# Antibody substitutions against a Serratia pilin

The target is the type 4 pilus major pilin of Serratia marcescens.

Target sequence: MMEAFISGFENVSVDACPKFVSQAGASFFKIVVGSREVKNTEANQDLDMATLANACISNDDGYGGRPITVYFYDK

Starting antibody Fv, with each chain numbered sequentially: VH: EVQLVESGGGLVQPGGSLRLSCAASGFTFRYYQMSWVRQAPGKGLEWVSLIRPIDDRTYYADSVKGRFTISRDNSKNTLYLQMNSLRAEDTAVYYCAREVPSPTGTLADVWGQGTLVTVSS VL: DIQMTQSPSSLSASVGDRVTITCQASQDIIKLLNWYQQKPGKAPKLLIYDATTLQTGVPSRFSGSGSGTDFTFTISSLQPEDIATYYCQQARSGSWTFGQGTKVEIK

All structures and binding effects here come from computational prediction, not laboratory measurement.

## The light-chain edge and heavy-chain loops

Round 1: how does light R92Q + G94S affect the bound state?

Result: it is predicted to be destabilised relative to the starting design. Light R92 has no steady contact, but light G94 makes a backbone hydrogen bond with target D60. Serine may not suit a backbone shape that glycine allows, though the variant cannot be placed reliably enough to tell.

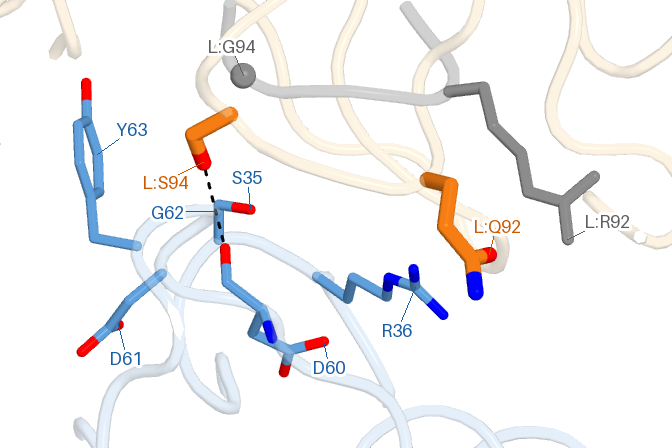
Light G94S + R92Q near target D60, G62 and Y63, with old side chains gray, new ones orange and target residues blue. Each close-up shows one of several predicted models, with close polar atoms joined by dashes; the text counts only contacts that most of the models share.

Round 2: any binding penalty from heavy Y31F + P53M + G105D?

Result: yes, a predicted penalty. Heavy Y31 lies against target A4, F5 and I6 and hydrogen-bonds to the A4 backbone, while heavy P53 holds target Y71. The variant gives up a hydroxyl and a rigid ring, and adds charge at heavy 105, beside target S35 and R36. Its position is uncertain.

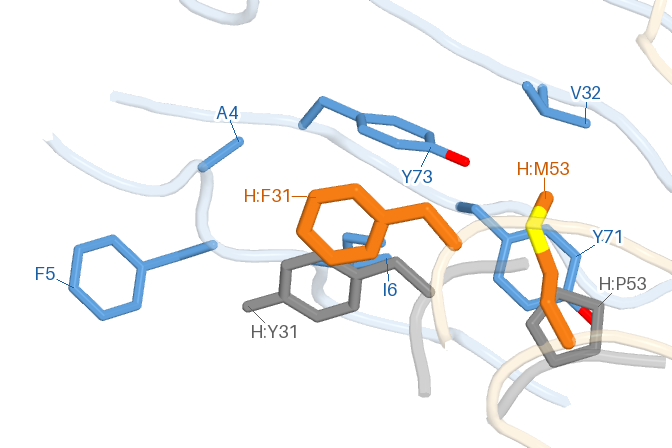
Heavy Y31F + P53M beside target A4, F5, I6 and Y71.

Round 3: does binding get worse or better with heavy T28P + L50E + D55G?

Result: worse, the model suggests, with no dependable pose. Heavy T28 and D55 hydrogen-bond to target E3 and T69, respectively, and neither proline nor glycine has a polar side chain to offer. Heavy L50E also puts charge near target Y63.

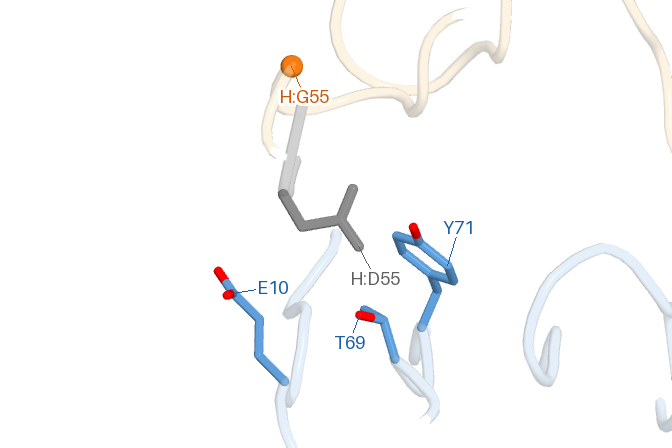
Heavy D55G laid onto the earlier pose, near target E10, T69 and Y71.

Round 4: might heavy Q33R + light S93A bind more poorly?

Result: yes, poorer binding is expected. Heavy Q33 only grazes target S35, and light S93 brushes target D60 and G62. Such faint contacts do not explain the loss, and the variant's placement is unclear.

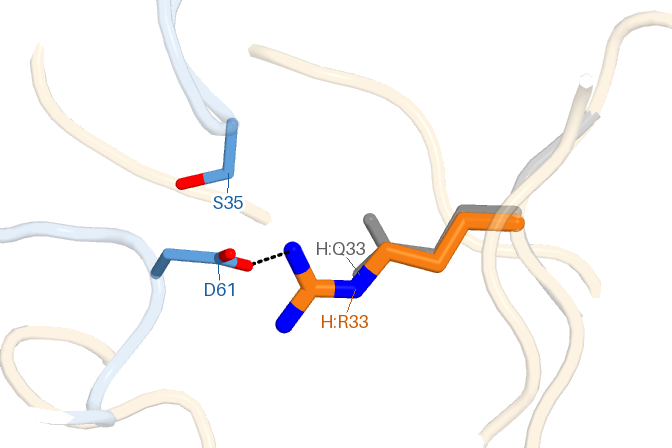
Heavy Q33R near target S35 and D61.

Round 5: what is the binding outcome of heavy P103T + G105T + light S95D?

Result: a predicted reduction, without a trustworthy pose. All three original residues touch the target only lightly. Replacing proline and glycine could reshape CDR-H3, and light D95 adds negative charge near the target loop carrying D60 and D61.

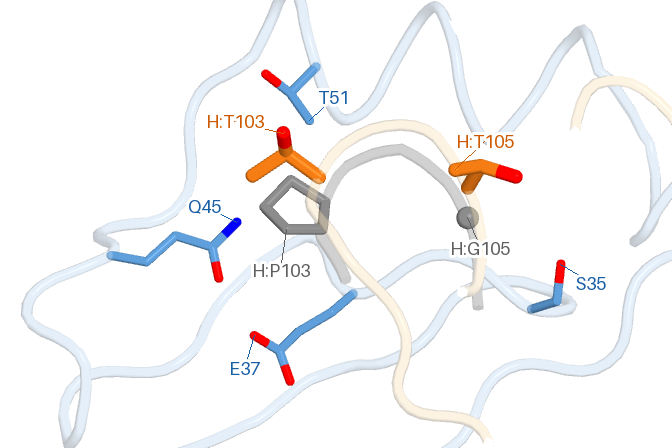
Heavy P103T + G105T near target S35, E37, Q45 and T51.

## CDR-H2 and the surrounding loops

Round 6: does heavy P53E + S102A + light S93L improve recognition?

Result: no, predicted recognition worsens, and the binding geometry is unresolved. Heavy P53 rests on target Y71 and hydrogen-bonds to it through the backbone, a fit that flexible, charged glutamate may disturb. Alanine could in principle keep heavy S102's backbone bond to target E37, and light S93 is peripheral.

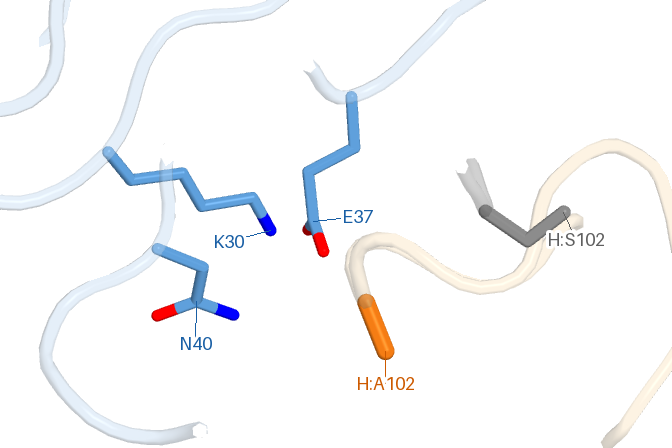
Heavy S102A laid onto the earlier pose, near target K30, E37 and N40.

Round 7: what does heavy I54E + R57V + light S93T do to the bound state?

Result: the model destabilises it and finds no convincing pose. Heavy I54 sits against target I6 and Y71, a largely hydrophobic patch that probably suits glutamate poorly. Valine's side chain cannot replace heavy R57's hydrogen bond to the target P67 backbone.

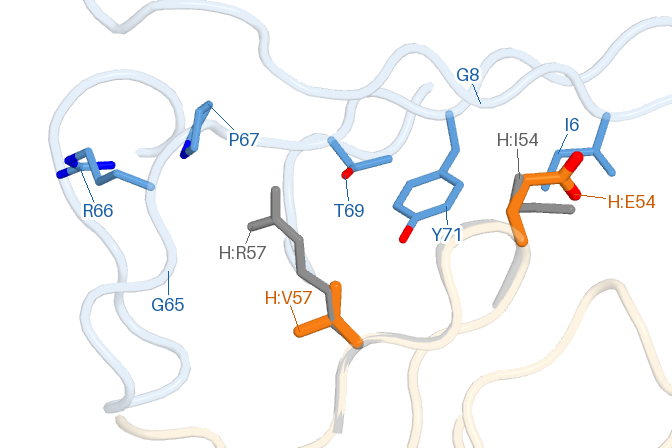
Heavy I54E + R57V laid onto the earlier pose, near target I6, P67 and Y71.

Round 8: is there a binding cost to heavy R52Y + R57P + S102T?

Result: yes, a cost is predicted. Heavy R52 forms a salt bridge with target D61 and a hydrogen bond to the target G34 backbone. Tyrosine cannot pair charges, and proline removes the arginine reaching target P67. Whether heavy T102 keeps the bond to target E37 is unknown, as the pose is unreliable.

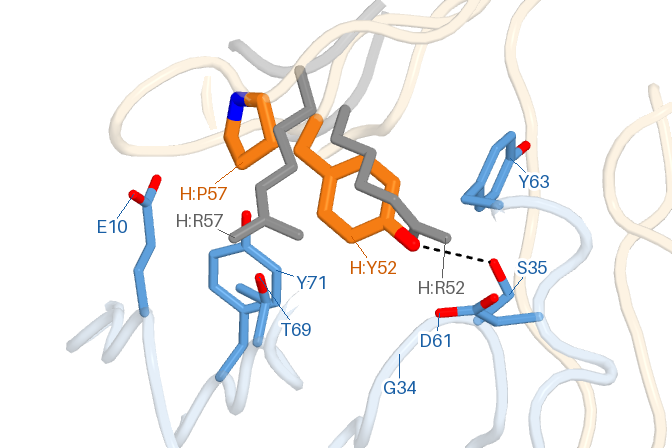
Heavy R52Y + R57P near target G34, D61 and Y63.

## CDR-H3 and the light chain near target R36

Round 9: is binding worse or better with heavy R52H + P103L + light A91F?

Result: most likely worse, by prediction. Histidine is shorter than arginine and mostly neutral, so probably a weak partner for target D61. The other substitutions add bulk where there was little or no contact, and no clear pose emerges to separate their effects.

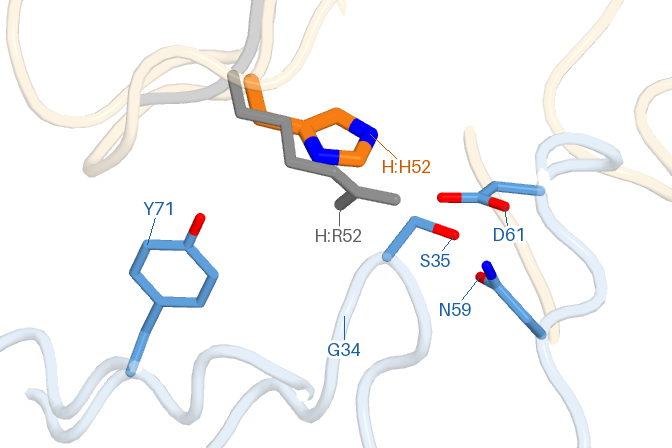
Heavy R52H laid onto the earlier pose, near target G34, S35 and D61.

Round 10: should we expect poorer binding from heavy P103R + light L32Y + A91T?

Result: no, it is predicted to bind better and becomes the current lead. Heavy R103 lies against target Q45, which proline only skimmed. Light Y32 hydrogen-bonds to target R36, where leucine had no steady contact, while light T91 stays unengaged. Longer, polar side chains plausibly help bridge these gaps. Elsewhere, heavy T28 gains a backbone bond to target E3, and heavy Y31 lets go of target A4.

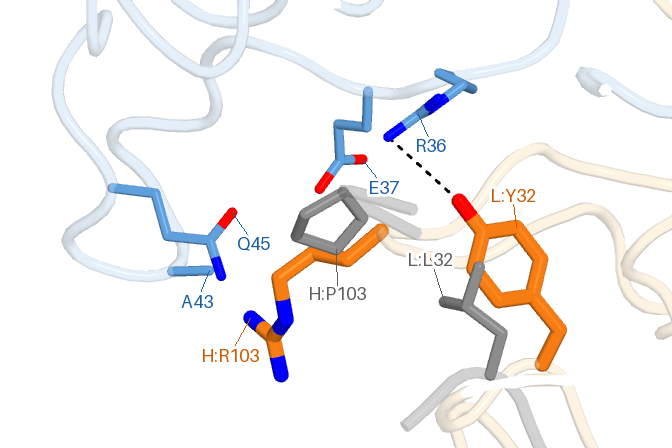
Heavy P103R + light L32Y near target R36, E37 and Q45.

Round 11: what happens to binding with heavy Y32Q + S102G + R103E?

Result: a large predicted reduction from the current lead, with no credible pose. The variant replaces heavy Y32, which hydrogen-bonds to target E3, and reverses the charge of heavy R103, which touches target Q45. Glutamate there may repel nearby target E37, and glycine may loosen CDR-H3.

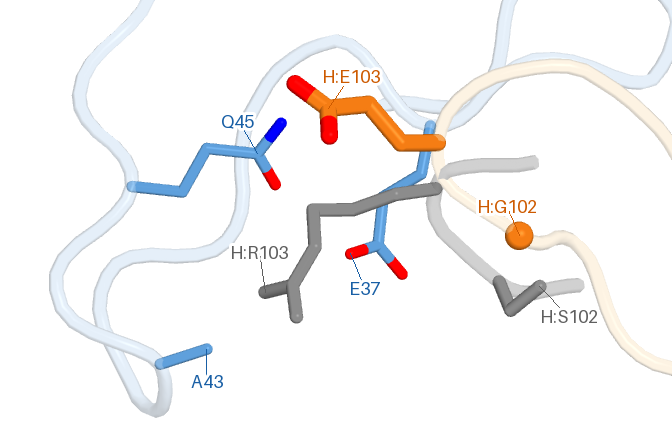
Heavy R103E + S102G near target E37, A43 and Q45.

Round 12: is recognition improved by heavy I54E + Y59F + light Y32F?

Result: no, it is predicted to worsen. Light F32 lacks the hydroxyl and loses the bond to target R36. Heavy E54 trades packing on target Y71 for a hydrogen bond, while heavy F59 still leans on target Y63. The pose shifts, and despite new contacts elsewhere, heavy T28 loses target E3 and heavy Y31 loses target F5.

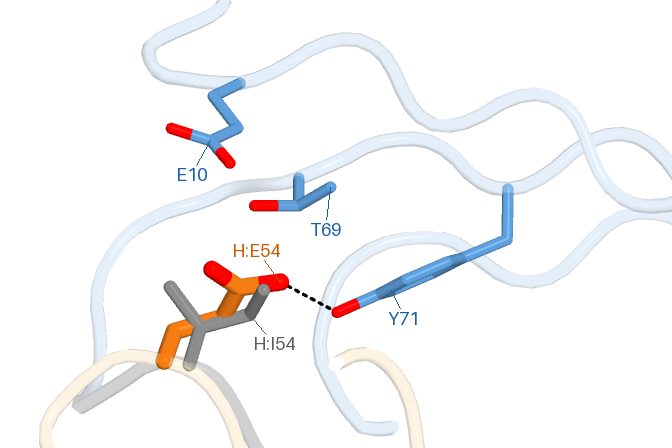
Heavy I54E near target E10, T69 and Y71, with the old binder laid onto the new pose.

Round 13: how does the bound state respond to heavy R103P + light S95P?

Result: it is strongly destabilised in the prediction, and the pose becomes uncertain. Restoring proline removes the arginine that reaches target Q45, consistent with that contact mattering. However, light S95P could also bend CDR-L3, even though the serine has no steady contact.

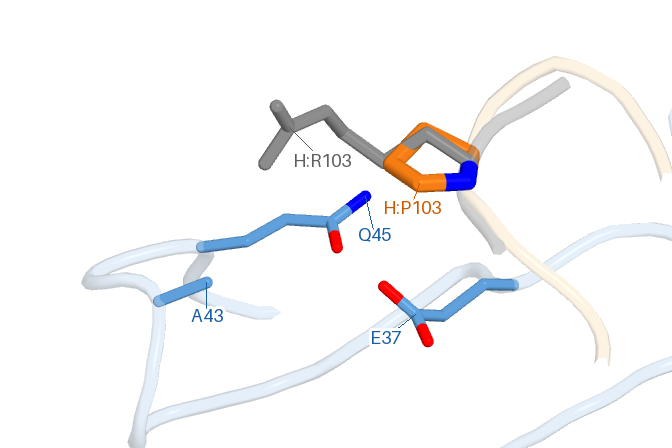
Heavy R103P near target E37, A43 and Q45.

## Around target S35, Y63 and P67

Round 14: any binding penalty from heavy F27N + R57V + light R92Y?

Result: yes, the model predicts one. Heavy V57 loses arginine's packing and hydrogen bond at target P67, merely brushing target R66. Light Y92 gains a backbone bond to target R36, and heavy 27 remains marginal. The pose moves, again breaking heavy T28's bonds to target E3 and heavy Y31's contact with target F5.

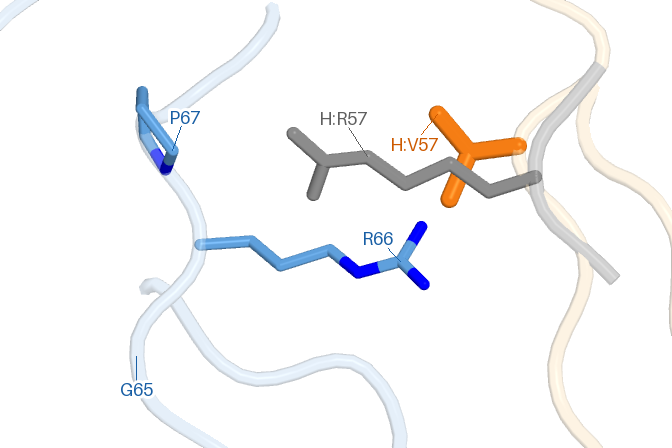
Heavy R57V near target G65, R66 and P67.

Round 15: does binding get worse or better with heavy T104A + T106Q?

Result: better, according to the prediction, so this becomes the current lead. Heavy A104 makes a backbone hydrogen bond to target R36, where threonine had no steady contact in the previous lead, and light T91 gains one too. Heavy Q106 reaches the target S35 backbone, which threonine only approached. The smaller alanine may let the loop settle closer.

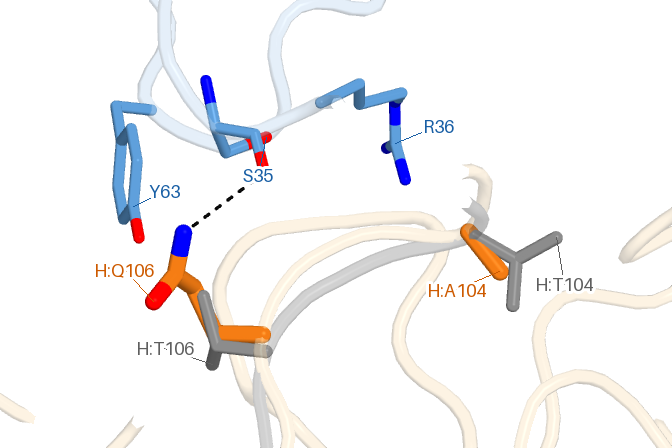
Heavy T106Q + T104A near target S35, R36 and Y63.

Round 16: might heavy Y59N + S102N + light K31S bind more poorly?

Result: no, better binding is expected, and these substitutions are kept. Heavy N59 exchanges packing on target Y63 for a hydrogen bond to its backbone, and heavy Q33 now packs against that residue. Heavy N102 keeps the backbone bond to target E37, while light 31 stays unengaged. Heavy I54 regains target I6, and heavy R103 adds a hydrogen bond to target Q45. Bonds from heavy R57, heavy Q106 and light G94 disappear, so the gain seems to reflect a broader rearrangement.

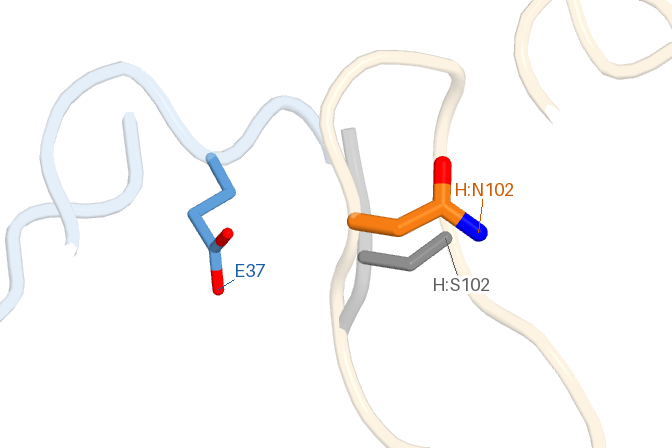
Heavy S102N beside target E37.

## What this target wants

The best design comes from round 16, with a confidently modelled interface and far better predicted binding than the start. It carries heavy Y59N + S102N + P103R + T104A + T106Q and light K31S + L32Y + A91T.

Final sequence: VH: EVQLVESGGGLVQPGGSLRLSCAASGFTFRYYQMSWVRQAPGKGLEWVSLIRPIDDRTNYADSVKGRFTISRDNSKNTLYLQMNSLRAEDTAVYYCAREVPNRAGQLADVWGQGTLVTVSS VL: DIQMTQSPSSLSASVGDRVTITCQASQDIISYLNWYQQKPGKAPKLLIYDATTLQTGVPSRFSGSGSGTDFTFTISSLQPEDIATYYCQQTRSGSWTFGQGTKVEIK

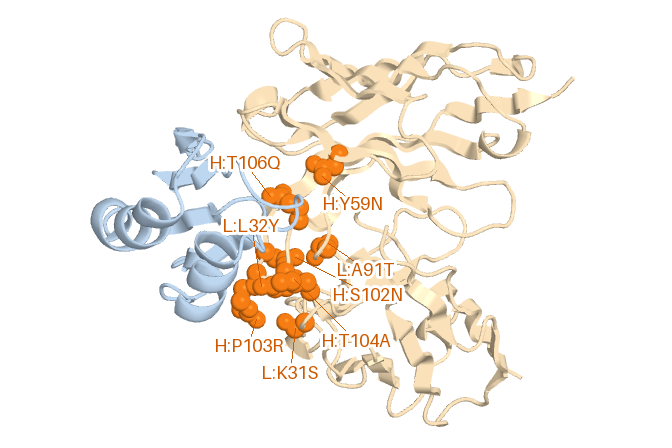
The final complex, with the target pale blue, the binder pale orange and side chains that differ from the start as orange spheres.

Substitutions always came in groups, so individual preferences are inferences. Around target R36, E37 and Q45, the predictions favor a long, positive side chain at heavy 103, a small one at heavy 104 and tyrosine at light 32. Backbone bonds from heavy 102, heavy 104 and light 91 suggest that loop shape matters too.

Along target F5, I6 and Y71, they favor aromatic and hydrophobic packing from heavy Y31, P53 and I54, flanked by hydrogen bonds from heavy T28 and Y32 to target E3 and from heavy D55 to target T69. Target Y63 is enclosed by heavy Q33, L50, R52 and N59 and light W96. Arginines at heavy 57 and light 92 meet target P67 and D60, respectively.

The predictions argue against glutamate at heavy 53, 54 or 103, replacing the arginines at heavy 52 or 57, and gaining a local hydrogen bond while pulling heavy T28 away from target E3.